# Designing a minibinder for a YdhG-like protein from Nitrospira

The target, a YdhG-like domain-containing protein: MKRKQAIPKIVDDYLAGFPHAVQASLRKIRATIKRAAPGAKESISYGIPTFTLNGPLIYFAGFNAHIGIYPITATLRRQFLKELSEYLSGKATAKFRLGQPIPYTLIEQIVRFRVKENVVEANKMKMARAQKKGRRYGQENHCKK

The starting binder, 69 residues long: QKIMTKEEFIEEFGEDLFEYFKKNIKLLVEKYKDKEKIIKILRKGPKNFGISPGTLEFLIEVFLDIWDN

This is the structural model for those sequences.
Amino acid sequence: MKRKQAIPKIVDDYLAGFPHAVQASLRKIRATIKRAAPGAKESISYGIPTFTLNGPLIYFAGFNAHIGIYPITATLRRQFLKELSEYLSGKATAKFRLGQPIPYTLIEQIVRFRVKENVVEANKMKMARAQKKGRRYGQENHCKK
Amino acid sequence: QKIMTKEEFIEEFGEDLFEYFKKNIKLLVEKYKDKEKIIKILRKGPKNFGISPGTLEFLIEVFLDIWDN
């Protein structure tokens, strides 16, 4: 008898819905993300495990024949082109086939890179706001006689 | 902003993720039976998931199609 179908509310419930062999792989991915981003907040969004740290960080999903990891940004793709080439699927997806070794070290590198991307983006937004304010105040001062 | 097409979503994220999100939207319809509440739930995704506004509007169109049958 199948468990009641419901959207999982926490990652533990999400993982429990998979066969035990798949659960083992998904739990290792979850642990890898937590190790690479210890300050990240874990949640469920659209029914899949989602991590945030200085904004959206990484999410993953299990399927019948593979695990998907998202997002693979354009910068990330360029940085890890050789390592990712066999796993890339579409514009923003890495697929890791079940029944084959999952490259947890590569996944860790991806997450650490995403952490750096988010820090850079957050700093750019902060600097842009500060620069805009300073420019406005400076212009007003220069106009006085 | 441009609404993402189904073909564009599948190209970016894959057909399996599309089918999974569609299934979850169907479950939301069964659970809440409240159009506006489900739209609010779907709109929360961009903050936590980081999807573009065009991707979000596509998912809302998928919901509305299911809602109207």
């Amino acid at each position: 008898m199948k468990r009641k179908q419901a959207i999982p509310k926490i990652v533990d419930d999400y993982l429990a819905g998979f066969p035990h062999a798949v659960q083992a792989s998904l739990r290792k991915i979850r642990a890898t993300i937590k190790r690479a981003a210890p300050g990240a907040k874990e949640s469920i969004s659209y029914g899949i495990p989602t991590f945030t740290l200085n904004g959206p960080l990484i999410y993953f999903a299990g399927f019948n024949a593979h695990i998907g990891i998202y997002p693979i940004t354009a910068t990330l793709r360029r940085q890890f082109l050789k390592e990712l080439s066999e796993y890339l699927s579409g514009k923003a997806t890495a697929k890791f086939r079940l029944g084959q070794p999952i490259p947890y070290t590569l996944i860790e590198q991806i997450v650490r890179f995403r952490v750096k991307e988010n820090v850079v983006e957050a700093n750019k937004m902060k600097m842009a706001r500060a620069q805009k304010k300073g420019r406005r105040y400076g212009q007003e001062n220069h106009c006085k006689k | 902003q441009k609404i993402m097409t189904k073909e564009e979503f599948i190209e970016e994220f894959g057909e399996d993720l599309f089918e999974y999100f569609k299934k979850n939207i169907k479950l939301l319809v069964e659970k809440y039976k409240d159009k506006e509440k489900i739209i609010k739930i779907l709109r929360k995704g961009p903050k936590n998931f980081g999807i573009s506004p065009g991707t979000l509007e596509f998912l809302i169109e998928v919901f509305l199609d299911i809602w109207d049958n």

The middle of the site is the target's S45 to I48 stretch together with Y59, a largely nonpolar surface met by binder residues F21, L42, F49, I51 and L59. On one flank, binder helix 1 forms backbone hydrogen bonds with the target's K91 to T93 loop. Binder helix 2 runs from target F63, H66 and K95 across to I7 and K9 on the other flank.

Every structure here is computed and every verdict on binding is drawn from those models, with nothing measured at the bench. Each step is compared with the parent sequence, meaning the best design up to that point.

## The central patch and its borders

Step 1 substitutes G to I at position 45, in helix 3, where the glycine only grazes target Y46. The substitution is predicted to be tolerated, with no real gain, so the parent sequence stays. The isoleucine rests against target S45 and Y46, but binder I51 loses its contact with Y46 and binder L42 its backbone hydrogen bond to it. The added surface probably just replaces contacts that were already there.

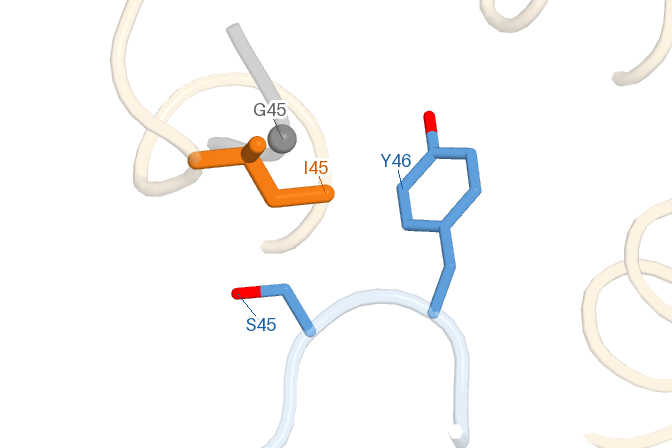
G to I at position 45, with the old residue in gray, the new side chain in orange and target S45 and Y46 in blue. Here and below, any dashes link polar atoms that lie close in one sampled model; the description keeps to bonds found in a majority of the models.

Step 2 combines L to V at position 17, F to L at 21, L to V at 42 and F to P at 49. Between them, the original residues cover target S45, Y46, I48, Y59, F63 and Y70. Predicted affinity is far lower, and the set is dropped. No reliable binding pose emerges. Shrinking several nonpolar side chains could hollow out the interface, and proline could distort helix 3, but these effects cannot be separated.

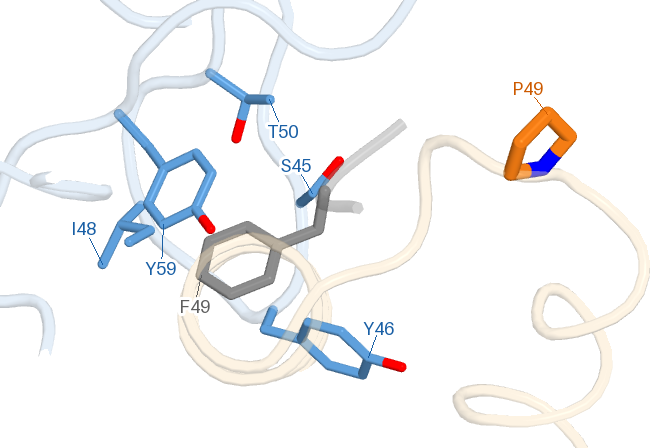
F to P at position 49, overlaid on the parent's pose near target S45, Y46, I48, T50 and Y59.

Step 3 is L to A at position 28, a helix 2 leucine that leans on target I7. This is predicted to boost binding, and A28 joins the parent sequence. The alanine hardly reaches I7. Farther away, binder N48 gains a hydrogen bond to target S45, while the backbone of binder F49 loses its bond to target Y59. Removing bulk may let the binder settle a little differently across the site.

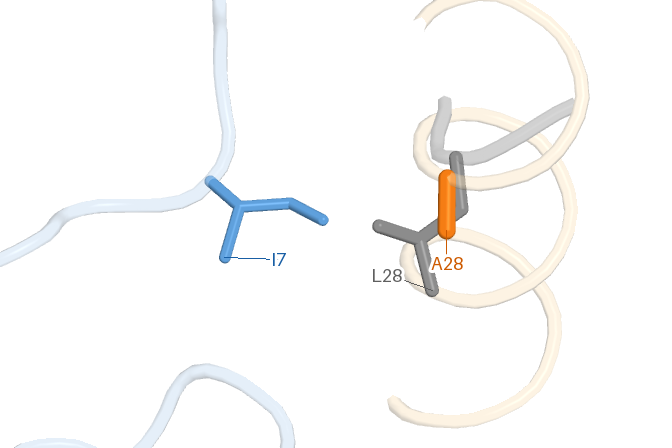
L to A at position 28, beside target I7.

## Polar contacts and the target's Y59 surface

Step 4 brings E to D at position 11, N to D at 24, P to L at 46 and N to Y at 48. Binder E11 and N24 hydrogen-bond to the backbone of target K91 and Y46, respectively, while binder P46 skims target P56 and binder N48 bonds to target S45. The combination is predicted to destabilize the complex severely and is discarded. Its pose is too uncertain to read. One possible cause is that aspartate, unlike asparagine, has no side-chain hydrogen to donate to a backbone carbonyl.

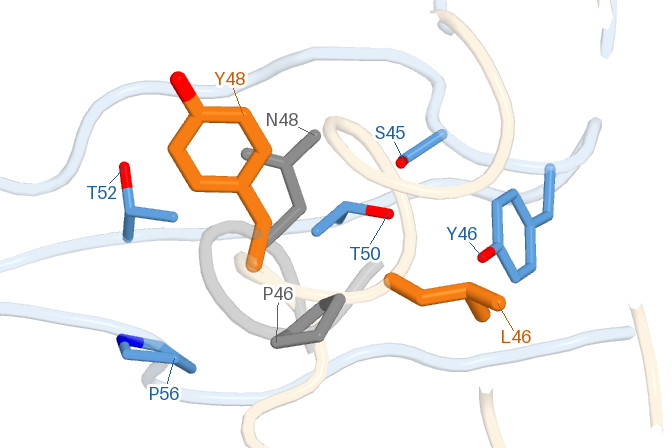
N to Y at position 48 and P to L at 46, overlaid on the parent's pose near target S45, Y46, T50, T52 and P56.

Step 5 makes E to R at position 11, F to V at 13, L to V at 17 and Y to F at 20. In the parent, E11 pairs with target K91, F13 lies loosely near target A92, L17 touches target F63 and Y70, and Y20 covers target I48 while bonding to the backbone of target G47. Binding is predicted to diminish sharply, so none of these carries forward. There is no trustworthy pose to inspect. The smaller valines and the missing tyrosine hydroxyl are suspects, as is an arginine next to a target lysine.

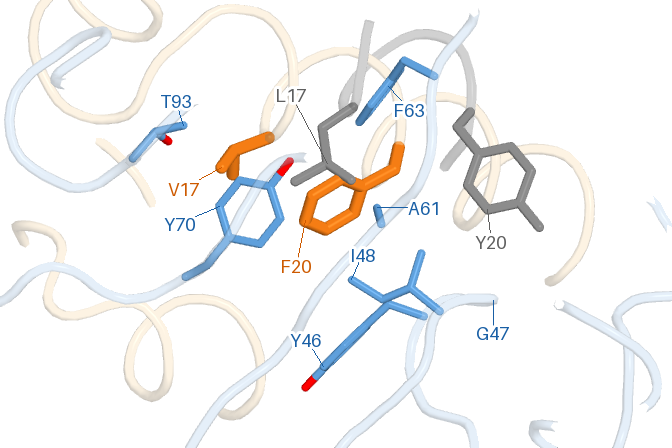
Y to F at position 20 and L to V at 17, with target residues including G47, I48, F63 and Y70.

Step 6 changes F to R at position 49, where the ring spans target S45, Y46, I48, T50 and Y59. This is predicted to be highly damaging, and the parent is retained. The arginine only brushes target T52, G55 and P56, and binder N48 loses its bond to target S45. A charged group is costly to bury, which probably explains why it leaves the patch that phenylalanine covers.

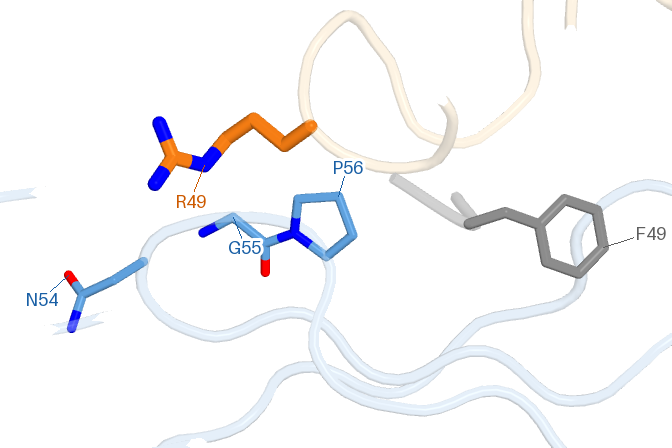
F to R at position 49, with the parent binder overlaid on the new pose near target N54, G55 and P56.

## Around target Y46, S45 and I7

Step 7 tries L to Y at position 56, in helix 4, where leucine has only marginal contact with target Y46. Predicted affinity is lower, so leucine stays. The tyrosine engages Y46 no better. Binder P46 now meets target S45 and Y59, while binder N48 loses its bond to S45 and binder F49 its contact there. The larger ring may act indirectly by nudging helix 3, since its own contacts do not explain the result.

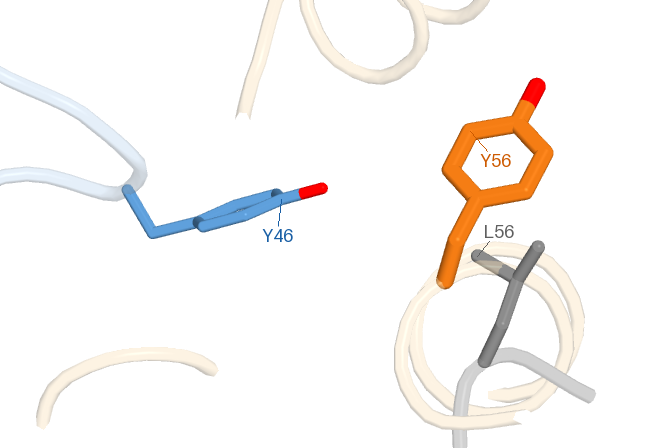
L to Y at position 56, near target Y46.

Step 8 substitutes L to F at position 27, which sits against target I7. The change is predicted to diminish binding and is not kept. The phenylalanine reaches target A6 as well as I7, and helix 1 gains contacts with target K91 and A92. Nothing in these contacts accounts for the decline, a reminder that touching more of the target need not mean fitting it better.

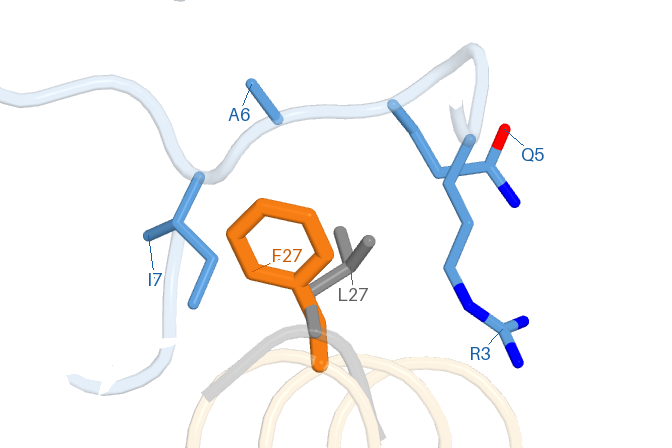
L to F at position 27, with target R3, Q5, A6 and I7.

Step 9 is N to P at position 48, whose asparagine hydrogen-bonds to target S45. Proline is predicted to destabilize the complex, leaving the parent unchanged. It makes only glancing contact with target Y46 and Y59, and neighboring binder F49 lifts away from target S45 and Y46. Proline cannot donate a hydrogen bond and restricts the backbone, so it plausibly disturbs this part of helix 3.

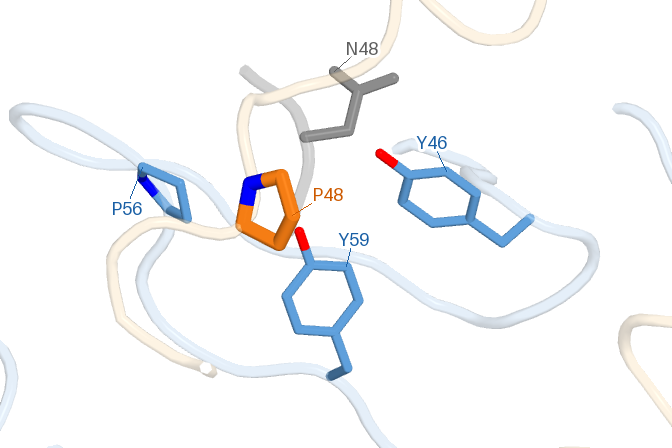
N to P at position 48, with the parent binder overlaid on the new pose near target Y46, P56 and Y59.

Step 10 returns to the leucine against target I7, with L to K at position 27. The substitution is predicted to be damaging and is set aside. The lysine still touches I7 and adds a hydrogen bond to the backbone of target Q5. An exposed bond like this may be worth little in competition with water. Taken with step 8, the result suggests that a medium-sized aliphatic side chain fits best here.

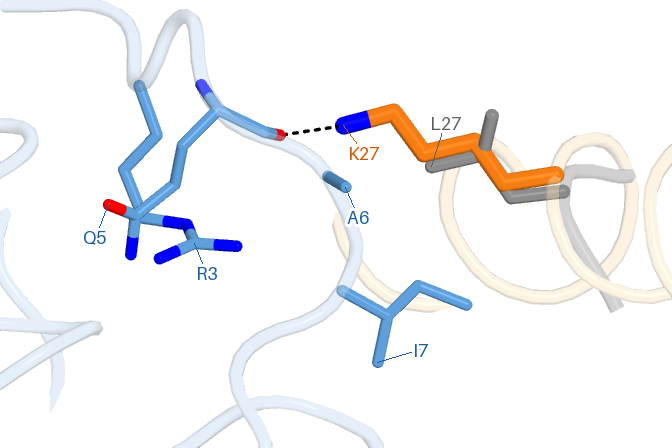
L to K at position 27, with target R3, Q5, A6 and I7.

Step 11 groups E to Q at position 11, N to E at 24, K to L at 47 and N to Q at 48. Binder E11, N24 and N48 hydrogen-bond to target K91, Y46 and S45, respectively, and binder K47 lies at the edge of target P56. Predicted affinity is much lower, and the group is rejected. Q11 keeps the backbone pairing, but E24 merely touches target G47, L47 finds no lasting partner and Q48 moves to target P56. Binder F49 also loses target S45, I48 and T50. The short asparagines may help hold the binder in register, though no single substitution can be blamed.

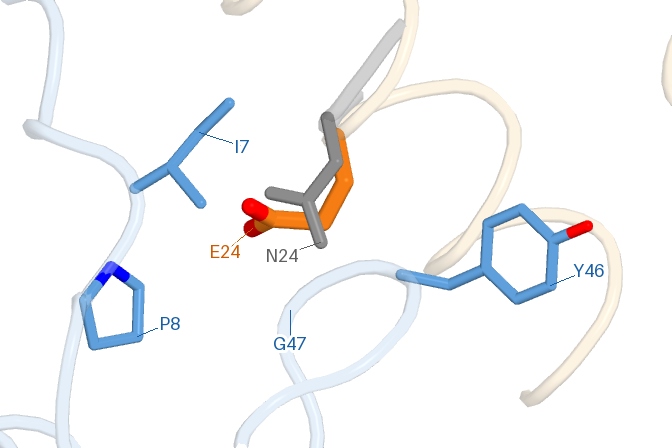
N to E at position 24, among target I7, P8, Y46 and G47.

## Binder helix 3 and the target's K91 loop

Step 12 makes F to L at position 49, replacing the ring that lies across target S45, Y46, I48, T50 and Y59. This is predicted to be advantageous, and L49 enters the parent sequence. Leucine keeps all of those partners except I48, and binder E12 gains contact with target K91. Set beside the arginine result, this suggests that the patch needs a nonpolar side chain but not an aromatic one.

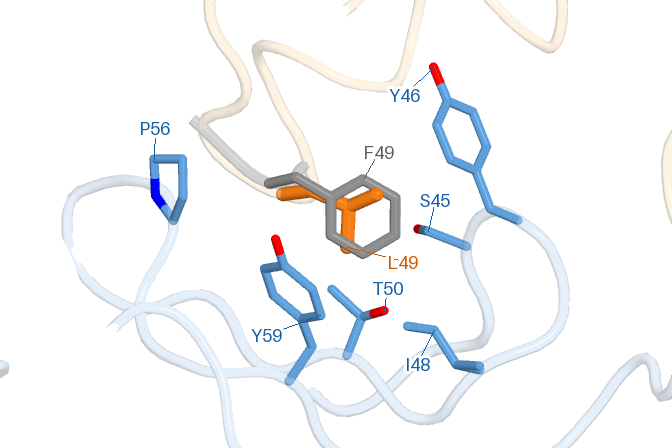
F to L at position 49, with target S45, Y46, I48, T50, P56 and Y59.

Step 13 is E to M at position 12. This helix 1 glutamate lies against target K91 and A92, and its backbone bonds to target A92 and T93. Binding is predicted to diminish greatly, so glutamate remains. Methionine preserves the backbone bonds but loses K91, and binder L49 comes away from target S45, Y46 and T50. A negative charge beside that lysine may help orient the whole binder.

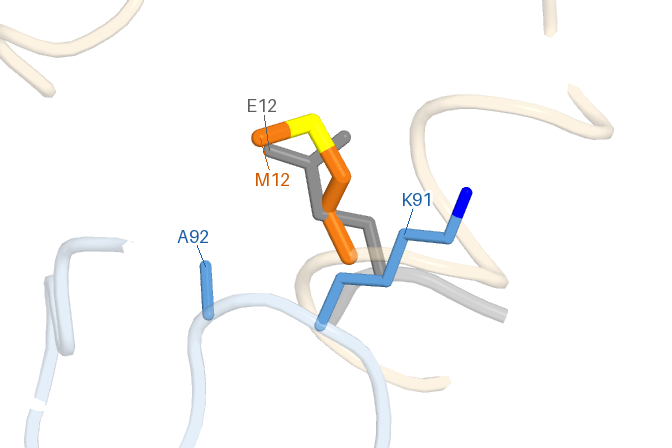
E to M at position 12, beside target K91 and A92.

Step 14 changes P to Q at position 46, where proline only skims target P56. Predicted affinity is essentially unchanged, and the parent stands. The glutamine's backbone bonds to target Y46. Meanwhile, binder N24 gives up target I7 and trades its hydrogen bond to Y46 for simple contact, so gains and losses appear to cancel.

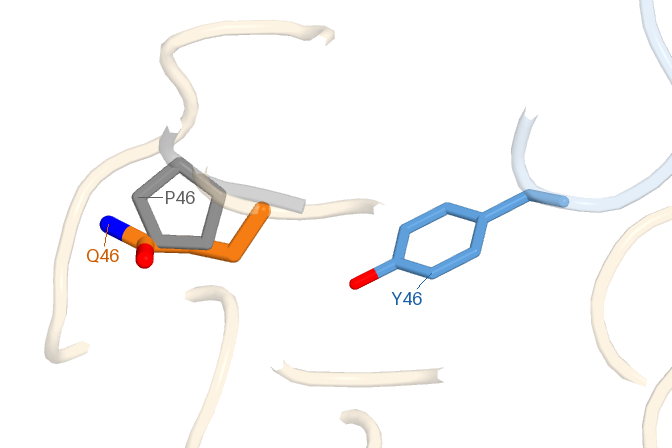
P to Q at binder position 46, near target Y46.

Step 15 tries L to M at position 49, where leucine contacts target S45, Y46, T50 and Y59. Methionine is predicted to be tolerated, without enough difference to displace leucine. It picks up target I48 in place of T50 and keeps the rest, consistent with a patch that accepts several nonpolar shapes.

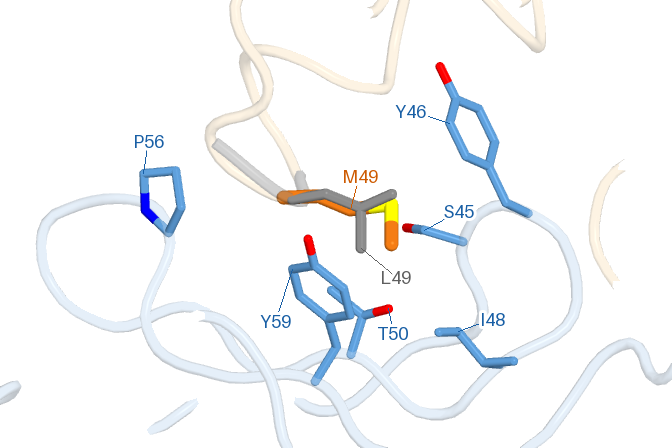
L to M at position 49, with target S45, Y46, I48, T50, P56 and Y59.

## Binder helices 2 and 4

Step 16 combines I to M at position 3, Y to H at 20, K to E at 31 and L to F at 59. Binder I3 has no consistent partner, Y20 engages target G47 and I48, K31 sits near the like-charged target K9, and L59 touches target Y46. Together, the substitutions are predicted to stabilize the complex, and all are kept.

Binder E31 now forms a salt bridge with target K9 and touches target I7. H20 lies against target I48 and F63 without the old hydrogen bond, F59 stays on target Y46, and M3 still makes no regular contact. Binder N24 loses its bond to the Y46 backbone, so that bond seems dispensable. Turning repulsion into attraction at position 31 is an appealing explanation, but no variant tests it alone.

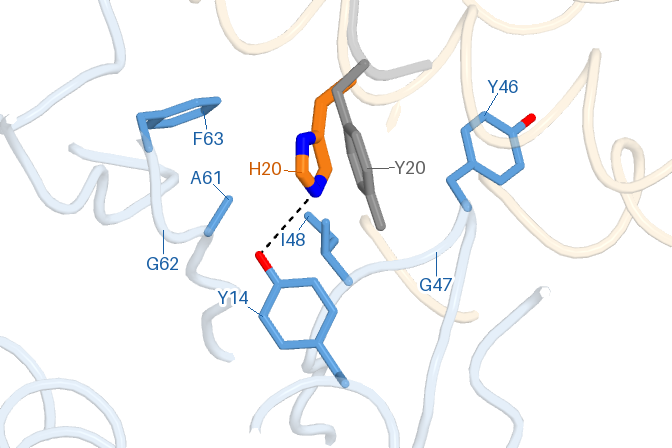
Y to H at position 20, with target residues including Y46, G47, I48 and F63.

## The whole interface

The best design is the one from step 16, with M3, H20, A28, E31, L49 and F59, and its predicted affinity is far higher than that of the starting binder.

Its sequence: QKMMTKEEFIEEFGEDLFEHFKKNIKLAVEEYKDKEKIIKILRKGPKNLGISPGTLEFFIEVFLDIWDN

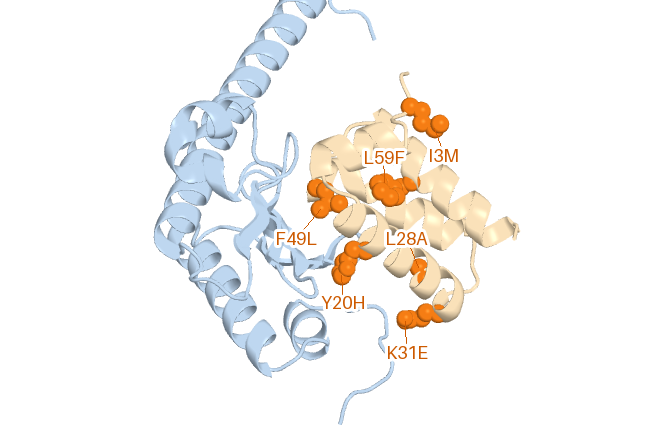
The final complex, with the target in pale blue, the binder in pale orange and side chains that differ from the start as orange spheres.

The predictions favor a nonpolar center, with binder F21, L42, L49, I51 and F59 gathered around target Y46. Position 49 also covers target T50 and Y59, and there leucine does better than phenylalanine, with methionine about equal to leucine. Toward target I7, the preferred pairing is leucine at binder position 27 with a small alanine at 28.

Around that center, the favored design meets target lysines with acids: binder E11 and E12 at K91, D16 at K95 and E31 at K9. Only E12 is tested on its own. The design also keeps the backbone bonds between helix 1 and the target's K91 loop, and the hydrogen bond from binder N48 to target S45.

In the binder, the predictions argue against arginine at 49, methionine at 12, proline at 48, tyrosine at 56, and phenylalanine or lysine at 27. They also disfavor shrinking several central side chains, or replacing several hydrogen-bonding residues, in one go.